Client: My target is the cyclin-dependent kinases regulatory subunit: MSGTAHNGFYYSRKYYDDVYEYRHVIMPEEMVKKYNFDHLLSEQEWRGLGIQMSQGWVHYDYHKPEPNILMFRRPHDGNIPEDAQ

My starting design is an 80-residue minibinder: QPAYSYFPYYSPSELGGDPAELEKLYEPPPGSSPEAKIKSHERILKFLDKLEKKGKNLSLIRKLKGSAKQLLAIYRKMAQ

This is the structural model for those sequences.
Amino acid sequence: MSGTAHNGFYYSRKYYDDVYEYRHVIMPEEMVKKYNFDHLLSEQEWRGLGIQMSQGWVHYDYHKPEPNILMFRRPHDGNIPEDAQ
Amino acid sequence: QPAYSYFPYYSPSELGGDPAELEKLYEPPPGSSPEAKIKSHERILKFLDKLEKKGKNLSLIRKLKGSAKQLLAIYRKMAQ
């Protein structure tokens, strides 16, 4: 699945390197105008925006050309799905 | 309305690509159609494919390709 939409948020599928799994969450562009995104969000903050994900995800960067795209990562256990290559 | 550089934090020496080609890689402005974003990401993935063939910075290049592929997939879904 290339991604899912939920309450106007799009959740990408995961992709991997040797250490982390990664995911993007795309918020409606108008939400950037309502919030001051001058810092990386804590779990409490991004859950408060309505983002729903399992435990361990860390917001580590914004996609600078489109800052409504939040970039998340978390360590993985070394099991990388073959279809994620 | 000016577009934004797709790789604002990477110089040509970090990516290893042609500076002139890198300078042409940007995302349409916020609010652009999903179709415009599809075209920009297709160009970006072509550029990253060329870089991957050169064999330098493979870890970085593959990470950037992973990101661009996921965004492209979502914009294609939005365009349907």
């Amino acid at each position: 699945m290339s991604g899912t939409a939920h309450n106007g948020f799009y959740y990408s599928r995961k992709y991997y390197d040797d250490v982390y799994e990664y995911r993007h969450v795309i918020m409606p562009e108008e939400m950037v105008k309502k919030y001051n995104f001058d810092h990386l969000l804590s779990e409490q903050e991004w859950r408060g925006l309505g983002i729903q994900m399992s435990q361990g995800w860390v917001h580590y960067d914004y996609h600078k050309p489109e800052p409504n795209i939040l970039m998340f990562r978390r360590p993985h256990d070394g099991n990388i799905p073959e279809d994620a290559q | 309305q000016p577009a934004y550089s797709y790789f604002p934090y990477y110089s040509p020496s970090e990516l290893g690509g042609d500076p002139a080609e890198l300078e042409k890689l940007y995302e349409p402005p916020p609010g652009s159609s999903p179709e415009a974003k599809i075209k920009s990401h297709e160009r970006i993935l072509k550029f990253l494919d060329k870089l991957e063939k050169k064999g330098k910075n493979l870890s970085l290049i593959r990470k950037l390709k992973g990101s661009a592929k996921q965004l492209l997939a979502i914009y294609r879904k939005m365009a349907q």

Where does it sit?

Consultant: Its third helix lies across the target's strands, with binder L71 and I74 against a patch that includes target Y10, H24, I26 and I69. Its N-terminal loop and first helix meet the target loop from H63 to E66. All structures and binding outcomes here are computed estimates, not measurements.

Client: Does G to M at position 66 make it a weaker binder?

Consultant: No, predicted binding is about unchanged. In the third helix, glycine only grazes target Y15, while methionine rests against it, and binder K63 gains a salt bridge to target D17. These bring no clear benefit, so glycine stays.

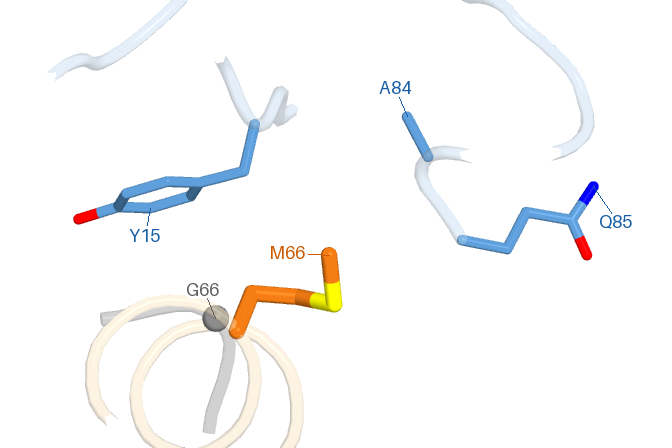
G to M at position 66, with the old residue gray, the new orange, and target Y15, A84 and Q85 blue. Throughout, dashed lines are the polar contacts of just the one model drawn; the text goes by what most predictions agree on, which may be fewer bonds.

Client: Do K to H at position 37 and L to T at position 71 improve recognition?

Consultant: No, predicted recognition worsens, and the variant has no reliable placement. Binder K37, in the second helix, forms salt bridges with target E29 and E66, while L71 nestles against target H24, H63 and I69. Losing either positive charge or hydrophobic bulk could be responsible.

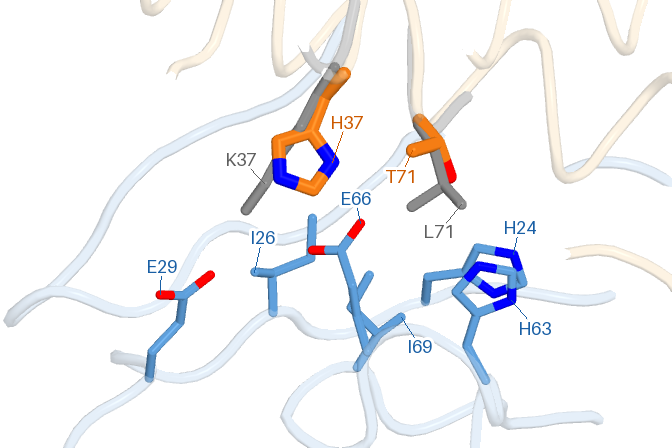
K to H at position 37 and L to T at position 71, overlaid on the earlier pose, with target H24, E29, H63, E66 and I69.

Client: Does K to R at position 37 enhance binding?

Consultant: No, modelled binding is essentially unaltered. Arginine keeps the salt bridge to target E66 but not E29, and binder E27 and Y75 lose contacts with target E66. Another positive residue seems tolerable, but lysine remains.

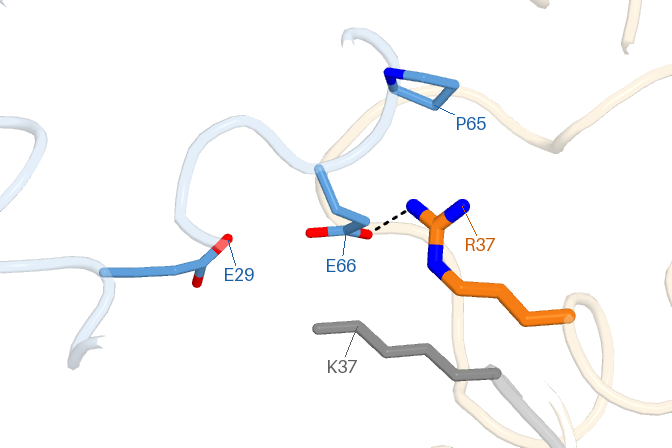
K to R at position 37, with target E29, P65 and E66.

Client: Does Q to T at position 70 strengthen or weaken the complex?

Consultant: It strengthens the predicted complex, giving the best design so far. This third-helix glutamine touches target S12, R13 and Y15, hydrogen bonding to the R13 backbone. The shorter threonine meets target H24 instead. The binder shifts, bringing its P30 to target P65 and its S59 to target D18, while its Y6 and Y9 lose contacts. The gain may come from that reseating.

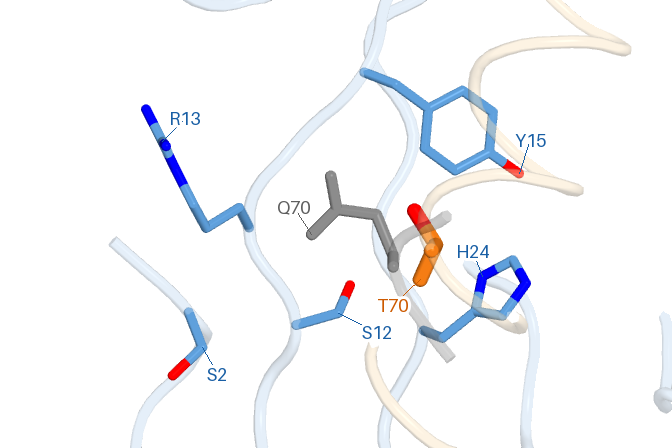
Q to T at position 70, with target S12, R13, Y15 and H24.

Client: With T70 in place, does G to M at position 66 weaken binding?

Consultant: Yes, binding is predicted to be far weaker, with no dependable pose. Methionine is harmless in the starting design, so perhaps the reseated helix leaves less room beside target Y15.

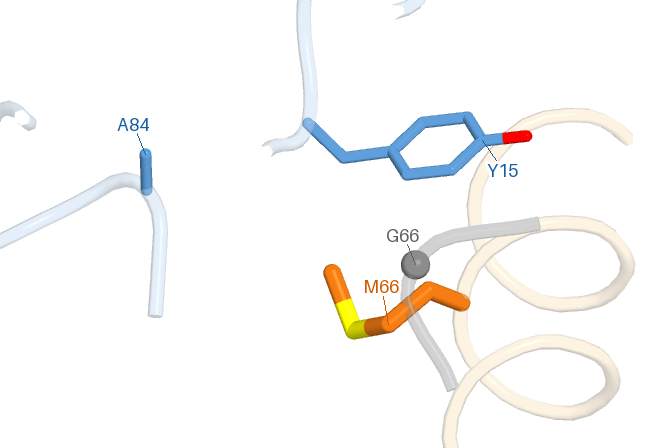
G to M at position 66, with target Y15 and A84.

Client: Do Y to T at position 4 and K to A at position 63 improve recognition?

Consultant: No, computed recognition worsens sharply, and the placement becomes uncertain. Binder Y4, in the N-terminal loop, leans on target P65, and K63, in the third helix, on target Y22. Both replacements remove packing surface, but their effects cannot be separated.

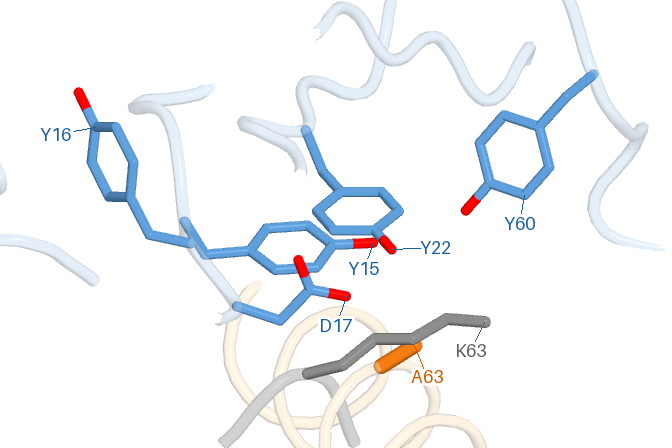
K to A at position 63, with target Y15, D17, Y22 and Y60.

Client: Does K to H at position 63 enhance binding?

Consultant: No, it reduces predicted binding, leaving no trustworthy pose. In this design, histidine may fail to reproduce the fit of lysine's flexible chain against target Y22.

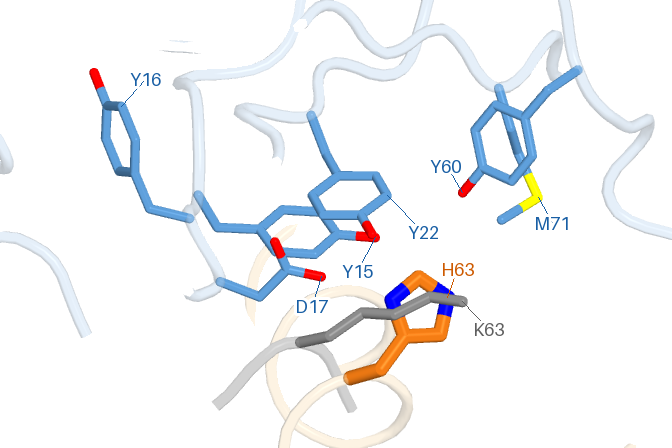
K to H at position 63, with target Y15, Y22, Y60 and M71.

Client: Does K to F at position 63 strengthen or weaken the complex?

Consultant: It greatly weakens the modelled complex. An aromatic ring might seem suited to target Y22, yet no convincing arrangement emerges. Phenylalanine's rigid bulk or lack of polar groups may matter.

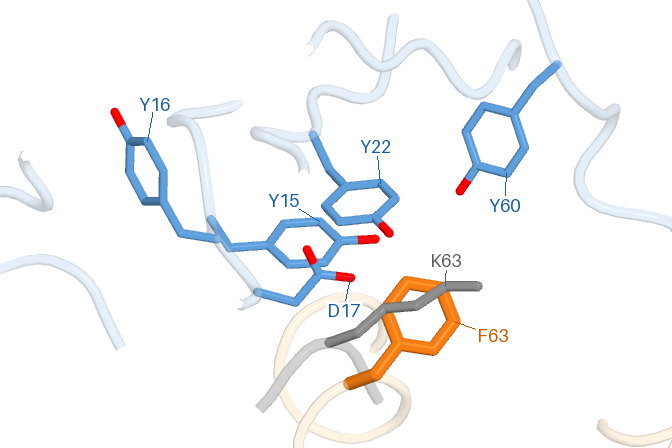
K to F at position 63, with target Y15, D17, Y22 and Y60.

Client: Does G to S at position 66 make a weaker binder?

Consultant: Yes, a far weaker one is predicted, with no settled pose. Even a small side chain near target Y15 is disfavored in this design, so methionine's size is probably not the whole explanation.

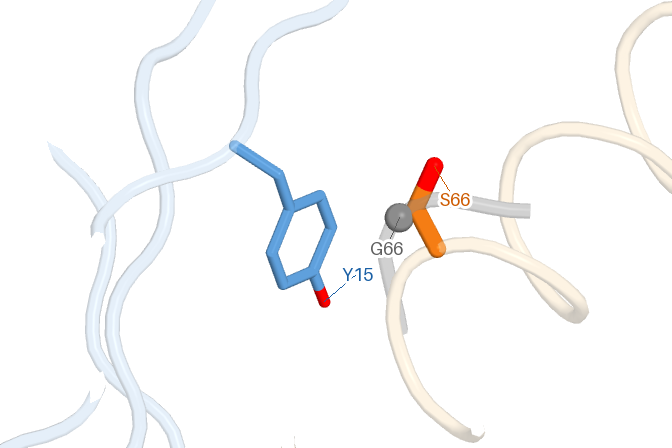
G to S at position 66, with target Y15.

Client: Does Y to T at position 75 improve recognition?

Consultant: Yes, predicted recognition improves, and T75 joins T70 in the best design so far. This third-helix tyrosine touches and hydrogen bonds to target E66, whereas threonine makes no lasting contact. The contacts do not explain the gain.

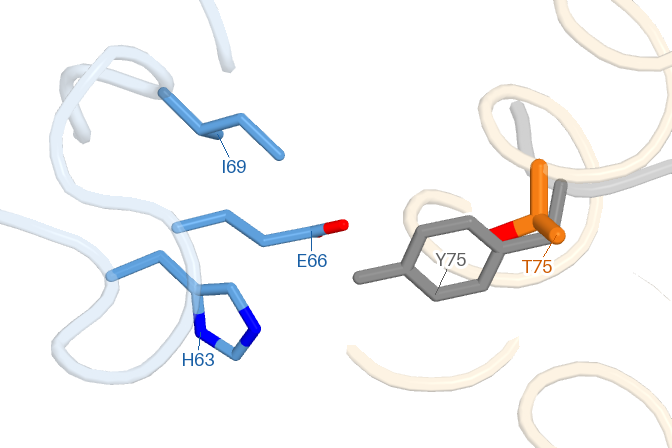
Y to T at position 75, with target H63, E66 and I69.

Client: Do P to N at position 28 and K to H at position 63 enhance binding?

Consultant: Yes, they greatly enhance predicted binding, and both enter the best design so far. Binder loop position 28 has no stable target contact before or after. Where lysine meets only target Y22, histidine sits among target Y15, Y22 and Y60 and hydrogen bonds to Y60, as suits a polar ring. The binder shifts, its Y6 reaching target D38, H39 and Y62 as its S59 leaves target D18. Given histidine's earlier setback, it probably needs binder N28, T75 or both.

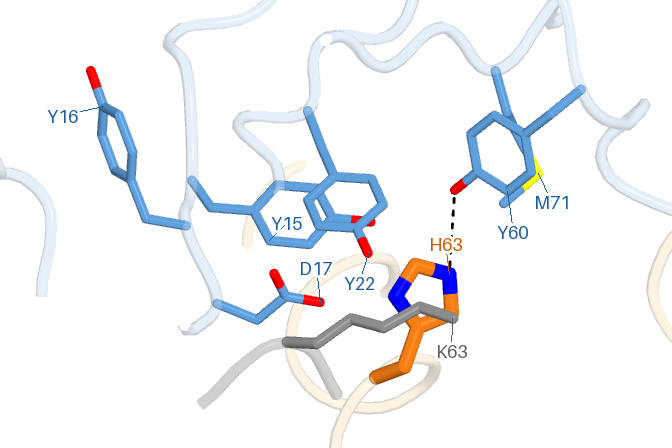
K to H at position 63, with target Y15, Y22, Y60 and M71.

Client: Does K to Q at position 77 strengthen or weaken the complex?

Consultant: Neither, in the prediction. Near the third helix's end, lysine hydrogen bonds to the backbone of target G3. Glutamine does likewise and also bonds to the backbone of target S2. Either donor appears adequate, and lysine stays.

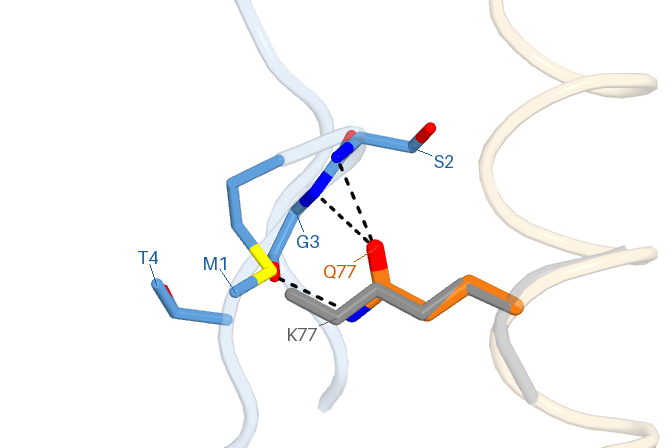
K to Q at position 77, with target M1, S2, G3 and T4.

Client: Does P to Q at position 12 make a weaker binder?

Consultant: Yes, weaker binding is expected. This loop proline rests on target K64, and glutamine loses that contact. The pose moves, and although binder E27 gains a salt bridge to target K64, binder Y6 leaves target D38 and H39. Proline's rigidity may help organize the loop.

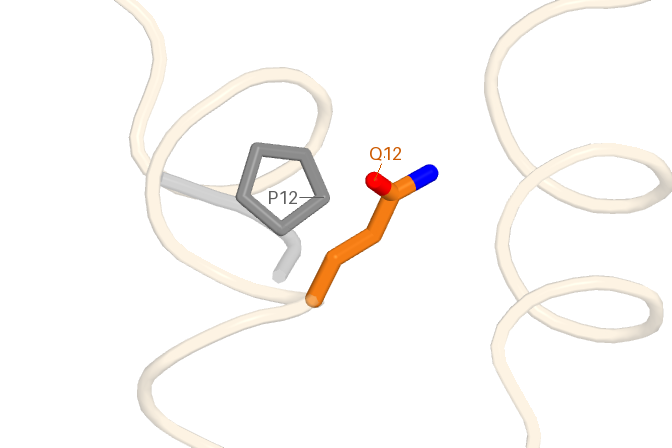
P to Q at position 12, with the old binder overlaid on the new pose and no target residue close enough to draw.

Client: Do H to K at position 63 and G to L at position 66 improve recognition?

Consultant: No, modelled recognition is much worse. Lysine touches and hydrogen bonds to target Y22 but gives up target Y15 and Y60. Leucine reaches target Y15, yet the binder shifts and its Y4 and Y6 lose contacts. Either replacement could be at fault.

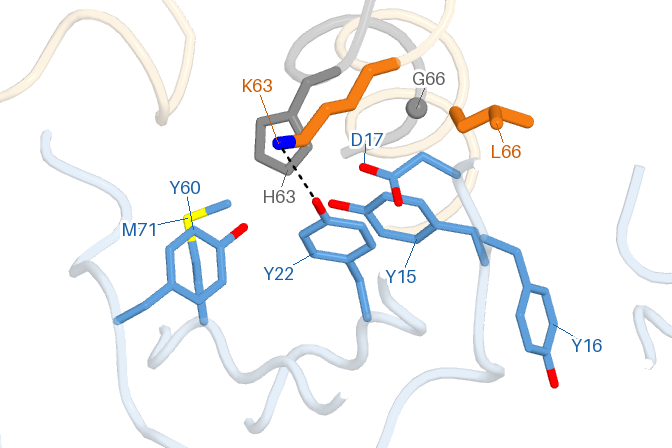
H to K at position 63 and G to L at position 66, with target Y15, Y22 and Y60.

Client: Does P to L at position 30 enhance binding?

Consultant: No, it greatly reduces computed binding. This loop proline fits against target P65 and E66, while leucine finds no consistent partner. The pose changes and binder Y6, P8 and Y9 lose contacts, suggesting that P30 helps position the whole binder.

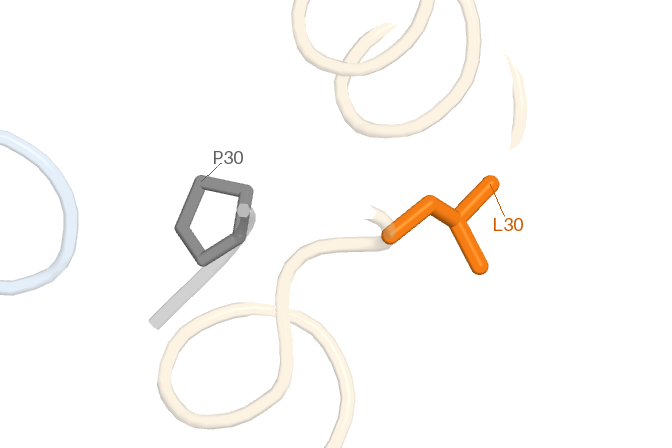
P to L at position 30, with the old binder overlaid on the new pose and no target residue close enough to draw.

Client: Do A to V at position 3 and Y to E at position 26 strengthen or weaken the complex?

Consultant: They weaken the predicted complex severely, leaving its arrangement uncertain. Binder A3, in the N-terminal loop, has no persistent contact, while Y26, in the first helix, lies against target K64 and P65. Losing that ring is the likelier cause, though neither replacement is isolated.

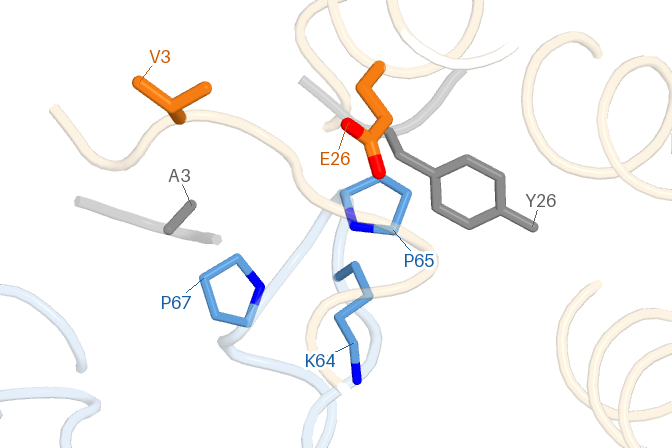
A to V at position 3 and Y to E at position 26, overlaid on the earlier pose, with target K64, P65 and P67.

Client: Which design is best overall?

Consultant: The one carrying N28, H63, T70 and T75, which has a confidently modelled interface and far better predicted binding than the start: QPAYSYFPYYSPSELGGDPAELEKLYENPPGSSPEAKIKSHERILKFLDKLEKKGKNLSLIRHLKGSAKTLLAITRKMAQ

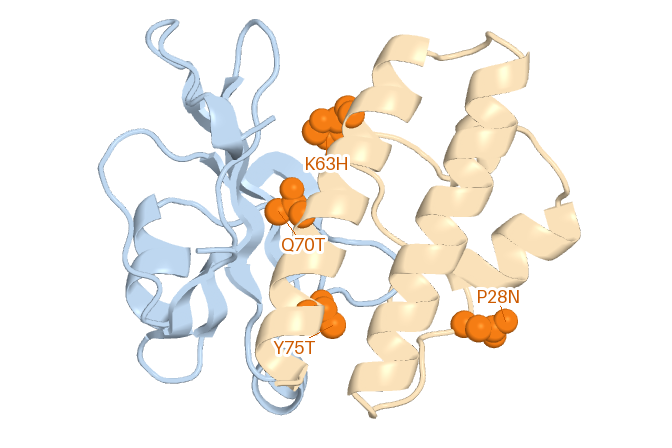
The whole final complex, with the target pale blue, the binder pale orange, and side chains that differ from the start as orange spheres.

Client: What does this target want from a binder?

Consultant: Along the target's strands, the predictions favor a helix with hydrophobic side chains at binder positions 71, 74 and 78, compact threonine at 70, and hydrogen bonding groups at 67 and 77. Histidine at 63 suits the target's tyrosine cluster when binder N28 and T75 accompany it.

Around the target's loops, they favor a positive residue at binder position 37 facing target E66, prolines at binder positions 12 and 30, and binder tyrosines at 4, 6, 9 and 26, though no variant isolates those rings.

They argue against phenylalanine at binder position 63, tyrosine at 75, and replacing glycine at 66 once T70 is present. Added contacts alone are a poor guide, because a replacement's predicted value depends on how the rest of the binder sits.